Nanobody replacements against a Bacteroidota four-helix bundle protein

This site on a four-helix bundle protein from Bacteroidota mixes grease with charge. Its helices expose isoleucines and aromatic rings among many acidic side chains, so a binder has to cover nonpolar surface without leaving nearby carboxylates stripped of water and short of partners. Every structure and outcome described here comes from computation rather than experiment.

Target sequence: MAYSDFNEKYRNRTKKFAVDIIRFYVDNCKNTDELKIIGKQLLRSGTSVAANFRAFTRGRSEAERFSKLCIVLEEADETEFWFEIIDEAELMEKSKFSHITNEAQELVKIFSTTRAKMKSNDLR

Starting nanobody: QVQLVESGGGLVQAGGSLRLSCAASGSIANIALIGWYRQAPGKQRELVAAISSRDRTLYADSVKGRFTLSRDNAKNTVYLQMNSLKPEDTAVYYCNVLDKGRYWGQGTQVTVSS

The two are predicted to dock like this:
């Protein structure tokens, strides 16, 4: 996949991911104190995935792009972490968020591979 | 099946400080959420502060900046340092574990006089 195709595909996919988290927050995170507070963490981390991937696509150097991709990965991992806490604490049924968790895991896998390729190219 | 014992409650003047302790009967290192709730007379029990298995803290907006939650895994104890106390903080404070179920301590009274 060419860089421009990759950038456009995952810019749109990470934007959808952020929108899905916003919808999850609105639908599920207003009824208990735990979910209100955790939901604010999810809003920050999930929207940050999209914002930092957009910044990655606009990076002017490989160092800048690498730095932004690291942030994308950190925020996707934090998003997954808070859903793990929701599951472990049994704050709601897993079926309400499992699709978002699955997408976070896929994005981490995709962007980890991308980061590894960027590192490999620097060493060559 | 963890037992929770709170201590440190009492009567204090507005603007004062208290430190609550919650001693657990077992390891707290991997508990999903452990922390403090409070219940004033005639009100619902509300979350005050909680700490996750990865040391991430959550605070109610009403206490943020005034209360600090910490834990000591070696002693299986969590602490709530309460500063700048207000009469509105008057409540029974309960230690709570959320980890495949919800477990409560017996509660400790905090009374803040004006």
């Amino acid at each position: 996949m060419a860089y421009s195709d990759f950038n456009e595909k995952y810019r749109n996919r990470t934007k959808k991911f952020a929108v899905d988290i916003i919808r999850f927050y609105v639908d599920n995170c207003k009824n208990t104190d735990e979910l209100k507070i955790i939901g604010k963490q999810l809003l920050r981390s999930g929207t940050s995935v999209a914002a930092n991937f957009r910044a990655f696509t606009r990076g002017r150097s490989e160092a800048e792009r690498f730095s932004k991709l690291c942030i994308v990965l950190e925020e996707a991992d934090e998003t997954e972490f808070w859903f793990e806490i929701i599951d472990e604490a049994e704050l709601m049924e897993k079926s309400k968020f499992s699709h978002i968790t699955n997408e976070a895991q896929e994005l981490v896998k995709i962007f980890s591979t991308t980061r590894a390729k960027m590192k490999s190219n620097d060493l060559r | 099946q963890v037992q929770l014992v709170e201590s440190g409650g009492g009567l204090v003047q507005a603007g004062g400080s208290l430190r609550l302790s919650c001693a657990a009967s077992g390891s707290i290192a991997n508990i999903a959420l452990i922390g403090w709730y409070r219940q004033a007379p005639g009100k619902q029990r509300e979350l005050v502060a909680a700490i996750s298995s990865r040391d991430r803290t959550l605070y109610a907006d009403s206490v943020k900046g005034r209360f600090t939650l910490s834990r000591d895994n070696a002693k299986n104890t969590v602490y709530l340092q309460m500063n700048s106390l207000k009469p509105e903080d008057t409540a029974v404070y309960y230690c709570n574990v959320l980890d495949k179920g919800r477990y409560w301590g017996q509660g400790t009274q905090v009374t803040v006089s004006s």

Numbering runs sequentially along each chain, with no antibody scheme. Replacements are always in the binder, and each mutant is built on and compared with the reference, meaning the best design so far.

A32K/R56N is expected to enhance affinity. In CDR1, Ala32 rests against the target's Glu88 and Ala89, whereas lysine lies along Phe81 and Ile85 and forms salt bridges with Glu84 and Glu88. In CDR2, Asn56 gives up the arginine's contact with target Phe81, keeps Trp82 and hydrogen-bonds to Glu78. The new polar pairings plausibly outweigh the loss of binder Arg54's bridge to Glu84, though neither replacement can be credited alone. This mutant becomes the reference.

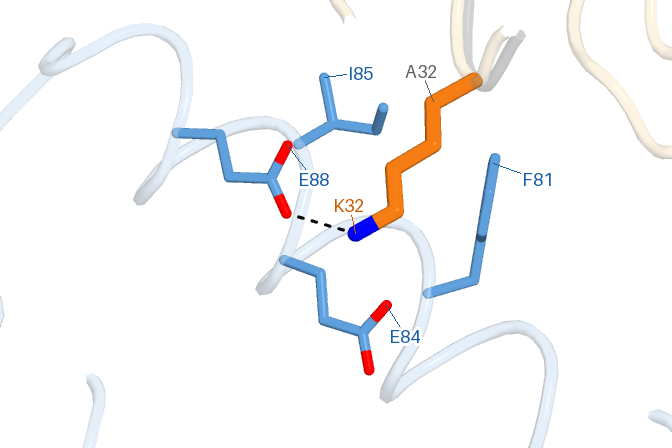
A32K near target Phe81, Glu84, Ile85 and Glu88, with the old binder laid onto the new pose, the old side chain in gray, the new in orange and target residues in blue. Here and below, any dashes link polar atoms that lie close in one sampled model; only those that persist from model to model count as bonds in the text.

L58F/L98V is expected to reduce affinity sharply. Leu58 in CDR2 sits against the target's Ile37, Gln41 and Trp82, and Leu98 in CDR3 against Ile85 and Ala89. A ring may crowd the first spot, but the mutant cannot be placed reliably, so there are no new contacts to check.

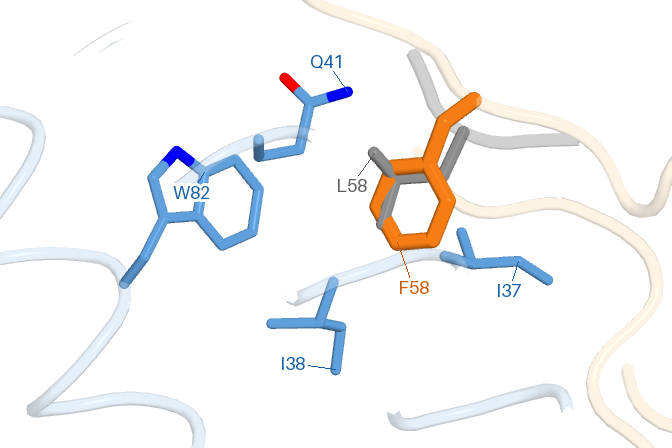
L58F laid onto the earlier design's pose, beside target Ile37, Ile38, Gln41 and Trp82.

With K32P/S52A/N56R, affinity is expected to rise. Pro32 abandons the lysine's salt bridges and settles against target Glu88 and Ala89. Position 52 in CDR2 sheds a hydroxyl and moves from target Phe81 to Trp82 and Ile85, nonpolar neighbors that should suit a methyl group. The restored Arg56 covers Phe81 and Trp82 and now pairs with Glu78, while framework Leu47 regains a backbone hydrogen bond to target Asp33. All three replacements pass into the reference.

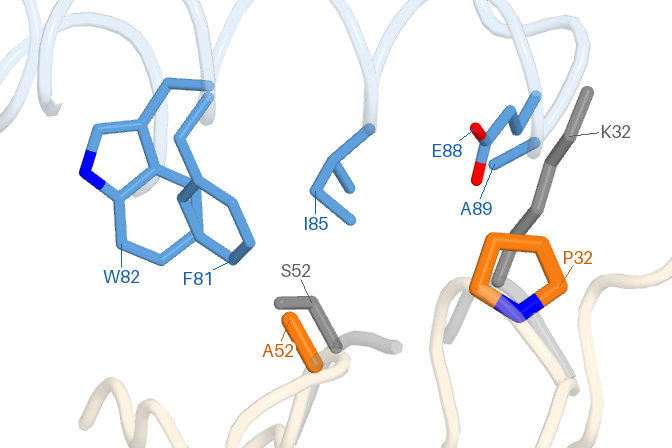
K32P/S52A near target Phe81, Trp82, Ile85, Glu88 and Ala89, with the old binder laid onto the new pose.

L33I/S53G is expected to reduce affinity. Leu33 in CDR1 touches target Glu34, but isoleucine turns to Ile85 and Ala89. Position 53 in CDR2 only grazes Phe81 and Ile85 either way, yet neighboring Arg54 loses its hold on target Asp77 and Phe81. Glycine may loosen that loop.

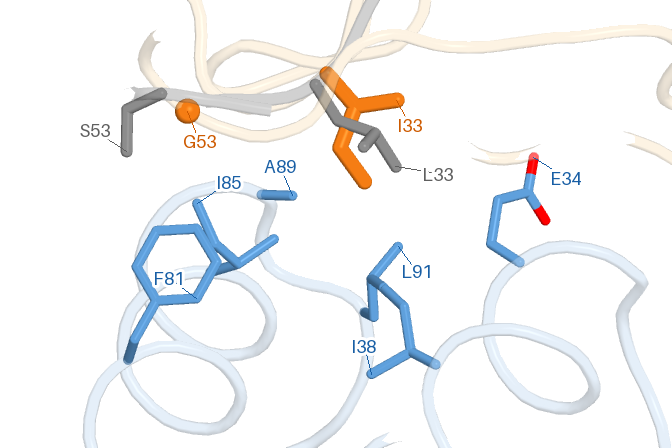
L33I/S53G with target Glu34, Ile38, Phe81, Ile85 and Ala89.

L33F/S53T is expected to enhance affinity. Phe33 keeps the leucine's contact with target Glu34 and extends to Ile38, and binder Leu47 recovers contact with Ile37. Thr53 remains as peripheral as the serine. Fuller nonpolar coverage by the ring is the likelier explanation, although threonine could help shape CDR2. The reference now carries both.

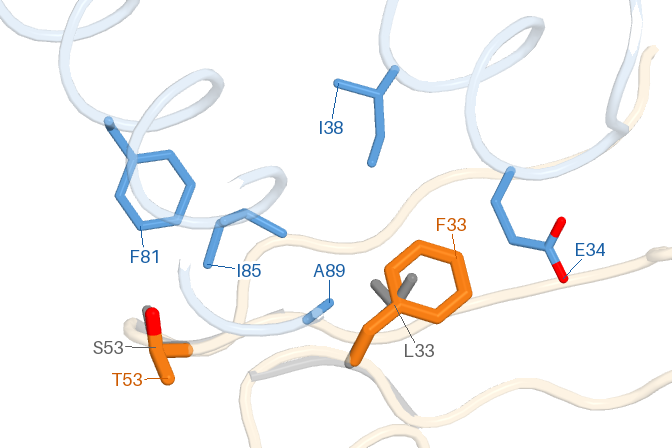
L33F/S53T with target Glu34, Ile38, Phe81, Ile85 and Ala89.

For P32Q/F33L/Y59F, a large drop in affinity is expected. Gln32 hydrogen-bonds to target Glu88 and trades Ala89 for Ile85. Leu33 also goes to Ile85, leaving Glu34 and Ile38, while position 59 in CDR2 stays marginal to Ile37. One new hydrogen bond apparently cannot repay the altered CDR1 fit.

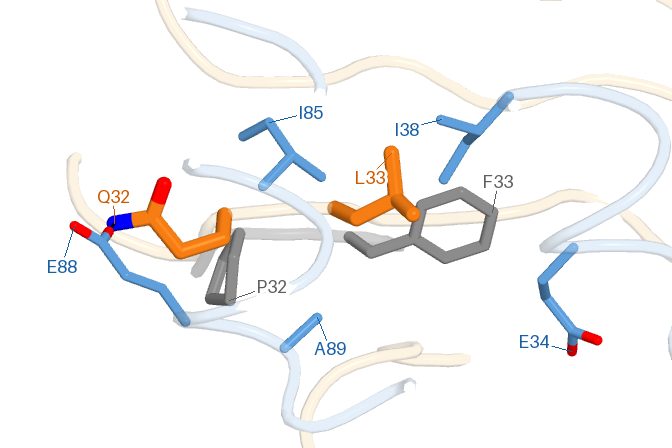
P32Q/F33L with target Glu34, Ile38, Ile85, Glu88 and Ala89.

R54L/R102H is expected to reduce affinity. Leu54 still touches target Phe81 but cannot pair with Asp77, and His102 in CDR3, shorter and mostly neutral, lets go of the salt bridge to Glu34. Binder Arg56 also loses its bridge to Glu78. Leaving these acids unpaired probably accounts for the decline.

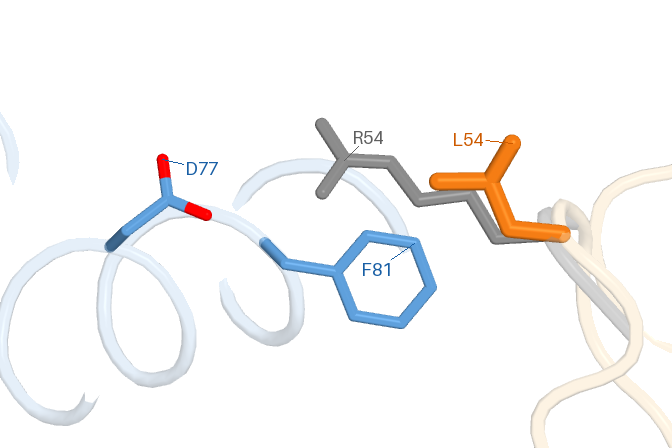
R54L beside target Asp77 and Phe81.

P32V/L98Y is expected to lower affinity substantially. Val32 keeps target Glu88 but not Ala89. Tyr98 presses on Ala89 and Leu91, which the leucine only skims, and binder Ala52 parts from Trp82. Added bulk at this edge may disturb the fit elsewhere, or the missing proline may be the cost.

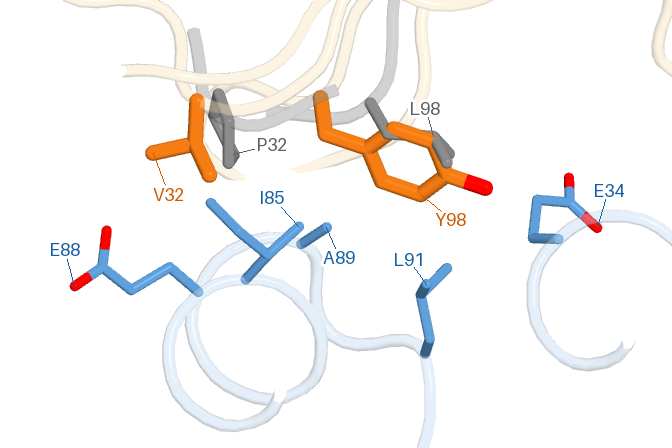
P32V/L98Y with target Glu34, Ile85, Glu88, Ala89 and Leu91.

Y59L/L98A is expected to leave affinity essentially unchanged. Position 59 still just brushes target Ile37, Ala98 lies lightly by Ala89 and Leu91 much as leucine does, and binder Phe33 picks up Ile85. Neither original side chain seems to bear much load. The reference stays as it is.

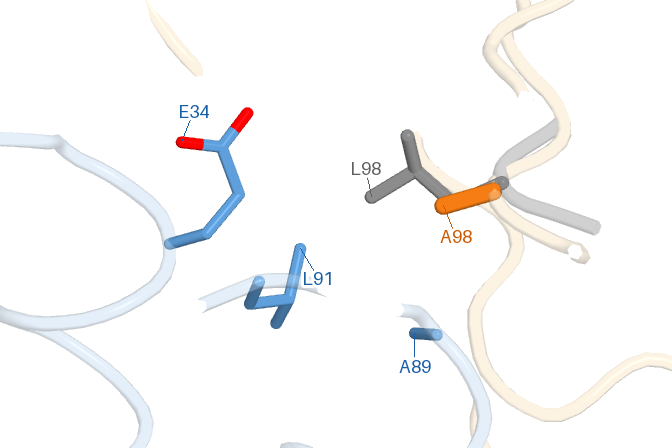
L98A near target Glu34, Ala89 and Leu91.

A steep loss of affinity is expected from P32V/L58V/K100D. No dependable pose emerges, so the reasons are conjecture. Valine shortens the side chain that meets target Ile37, Gln41 and Trp82, Pro32 is gone, and Asp100 puts a negative charge in CDR3 where lysine lies near target Glu90.

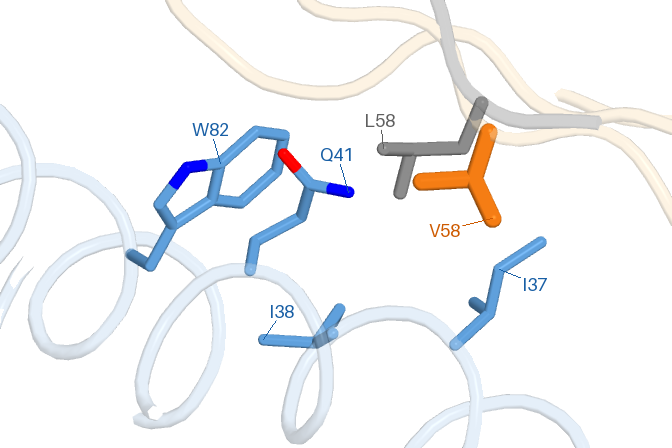
L58V laid onto the earlier design's pose, beside target Ile37, Ile38, Gln41 and Trp82.

F33L/R54T is expected to reduce affinity greatly. Leu33 makes only glancing contact with target Glu34, Ile38 and Ile85, and Thr54 retains Phe81 without the bridge to Asp77. Nonpolar coverage and charge pairing thus weaken together, and binder Ala52's new contact with Phe81 does not seem to compensate.

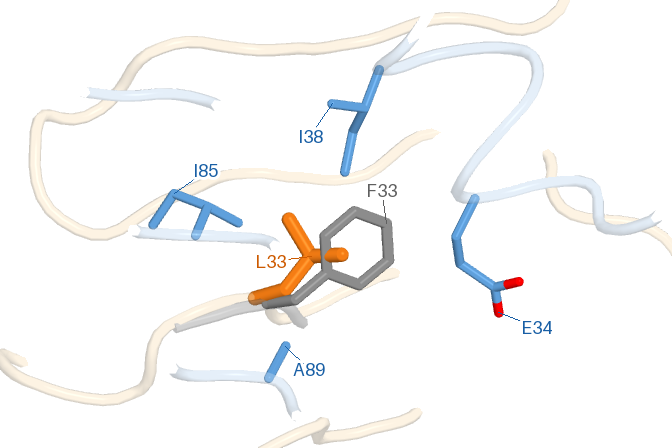
F33L with target Glu34, Ile38, Ile85 and Ala89.

With P32K/F33W, expected affinity falls a long way. Lys32 bridges to target Glu88 but loses Ala89, and Trp33 leaves Glu34 and Ile38 for Trp82. Since Lys32 belongs to an earlier improved design, suspicion falls on the indole, which may be too large for the phenylalanine's place.

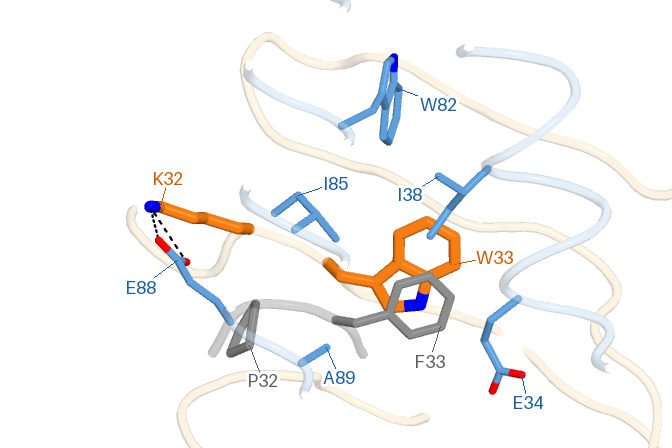
P32K/F33W with target Glu34, Ile38, Trp82, Glu88 and Ala89.

L98V/R102P is expected to cut affinity severely. Val98 is peripheral, like the leucine, and only skims target Ala89. Pro102 loses the salt bridge to Glu34 and makes no lasting contact. Given that Ala98 appears tolerable, the lost charge or proline's constraint on the CDR3 backbone is the more plausible cause.

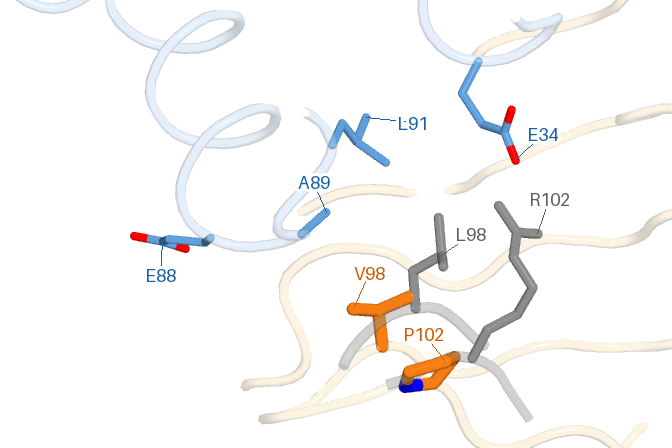
L98V/R102P with target Glu34, Glu88, Ala89 and Leu91.

F33A/T53V is expected to reduce affinity by a wide margin. Ala33 no longer reaches target Glu34 or Ile38, while Val53 moves onto Phe81. The whole pose shifts, separating binder Pro32 from Ala89 and breaking Arg56's bridge to Glu78. The ring may therefore help set the nanobody's orientation.

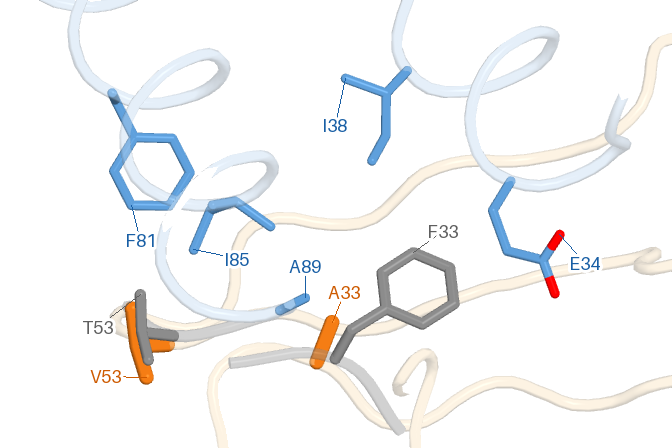
F33A/T53V with target Glu34, Ile38, Phe81, Ile85 and Ala89.

Much lower affinity is expected for F33Y/R102Y. The mutant's placement is too uncertain to yield contacts. Tyr33 would bring a hydroxyl toward target Glu34 and nonpolar Ile38, and Tyr102 cannot replace arginine's charge opposite Glu34. Either could be responsible.

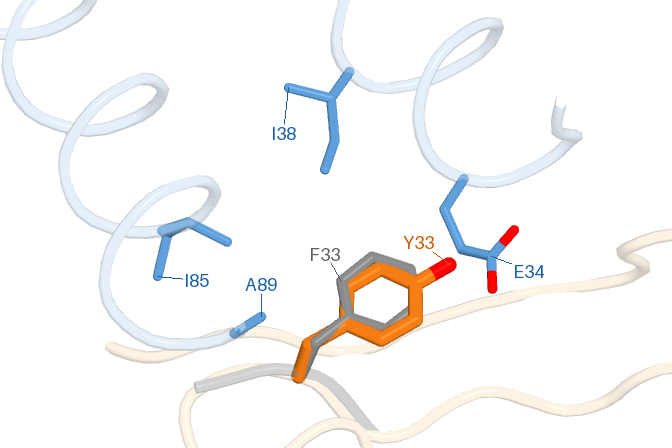
F33Y with target Glu34, Ile38, Ile85 and Ala89.

F33L/T57I/G101N is expected to reduce affinity. Leu33 exchanges target Glu34 and Ile38 for Ile85, and binder Lys100 gains contact with Glu90. Position 57 in CDR2 and position 101 in CDR3 have no lasting target contact before or after, which points toward the lost ring. The decline is milder than in the earlier F33L mutants, suggesting that the accompanying replacements matter too.

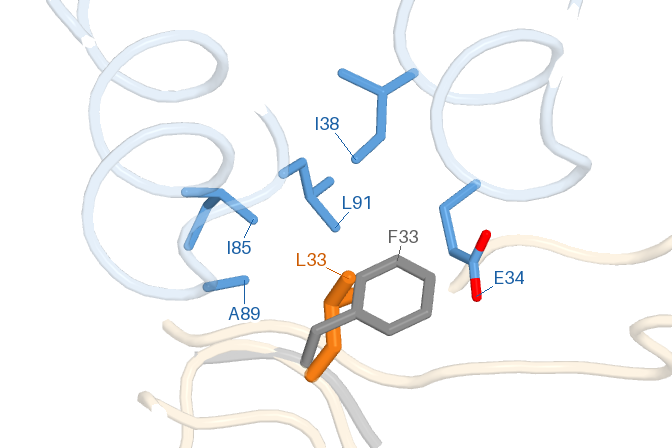
F33L with target Glu34, Ile38, Ile85, Ala89 and Leu91.

F33I/R56W/L98I is expected to bring a major reduction in affinity. Ile33 leaves target Glu34 and Ile38 for Ile85, though Ile98 now touches Glu34. Trp56 covers Glu78, Phe81 and Trp82 but offers the acid no countercharge, and binder Ala52 slips from Trp82 to Phe81. A new salt bridge from binder Lys100 to Glu90 appears insufficient to offset these changes.

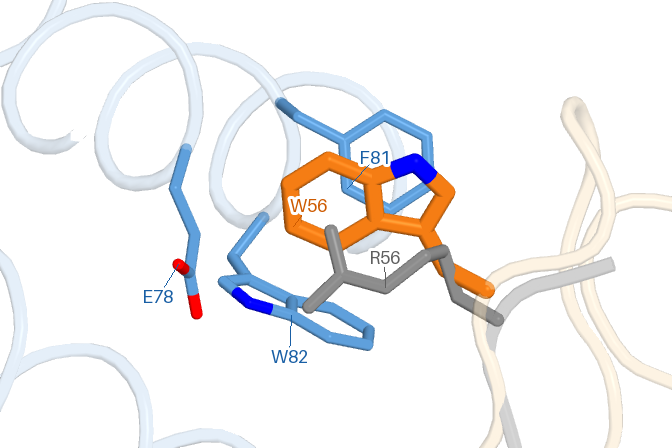
R56W against target Glu78, Phe81 and Trp82.

T53Y/R56M is expected to reduce affinity heavily. No trustworthy pose is available to explain it. Methionine could mimic arginine's nonpolar stem beside target Phe81 and Trp82 but cannot pair with Glu78, and tyrosine adds bulk where Thr53 just grazes Phe81 and Ile85.

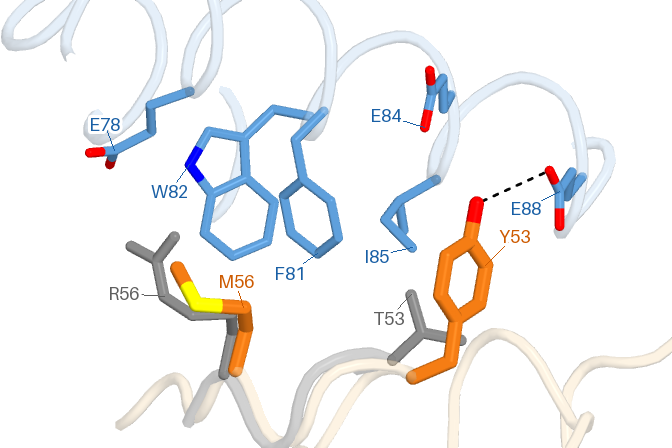
T53Y/R56M with target Glu78, Phe81, Trp82, Glu84 and Ile85.

The best design overall is the reference established by L33F/S53T, which differs from the start by A32P/L33F/S52A/S53T. Its interface is modelled with confidence, and its expected affinity is far above the starting nanobody's.

Final nanobody: QVQLVESGGGLVQAGGSLRLSCAASGSIANIPFIGWYRQAPGKQRELVAAIATRDRTLYADSVKGRFTLSRDNAKNTVYLQMNSLKPEDTAVYYCNVLDKGRYWGQGTQVTVSS

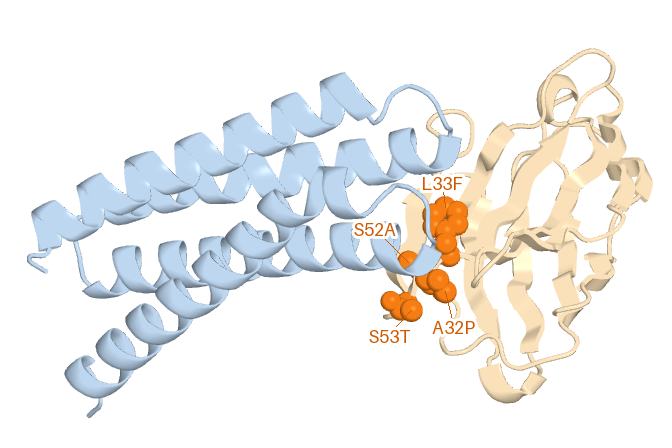
The whole final complex, with the target in pale blue, the binder in pale orange and the side chains that differ from the start as orange spheres.

The predictions favor closely sized nonpolar side chains on the binder: Phe33 against target Glu34 and Ile38, Pro32 against Glu88 and Ala89, Ala52 against Trp82 and Ile85, and Leu58 against Ile37, Gln41 and Trp82. Around them they favor arginines at 54, 56 and 102, paired with target Asp77, Glu78 and Glu34 respectively, the first two also covering aromatic surface. The binder's framework adds Tyr37's hydrogen bond to Glu34, Leu47's backbone bond to Asp33 and Asp61's salt bridge to Lys40, none of them probed by replacement.

Binder positions 59 and 98 look tolerant of some smaller side chains. The predictions argue against exchanging Phe33 for anything smaller, larger or more polar, resizing Leu58, putting glycine or a large ring at 53, or removing the arginines' charge, although Asn56 with its hydrogen bond serves in one improved mutant. Because every mutant combines replacements, each of these preferences is an inference from the overall pattern.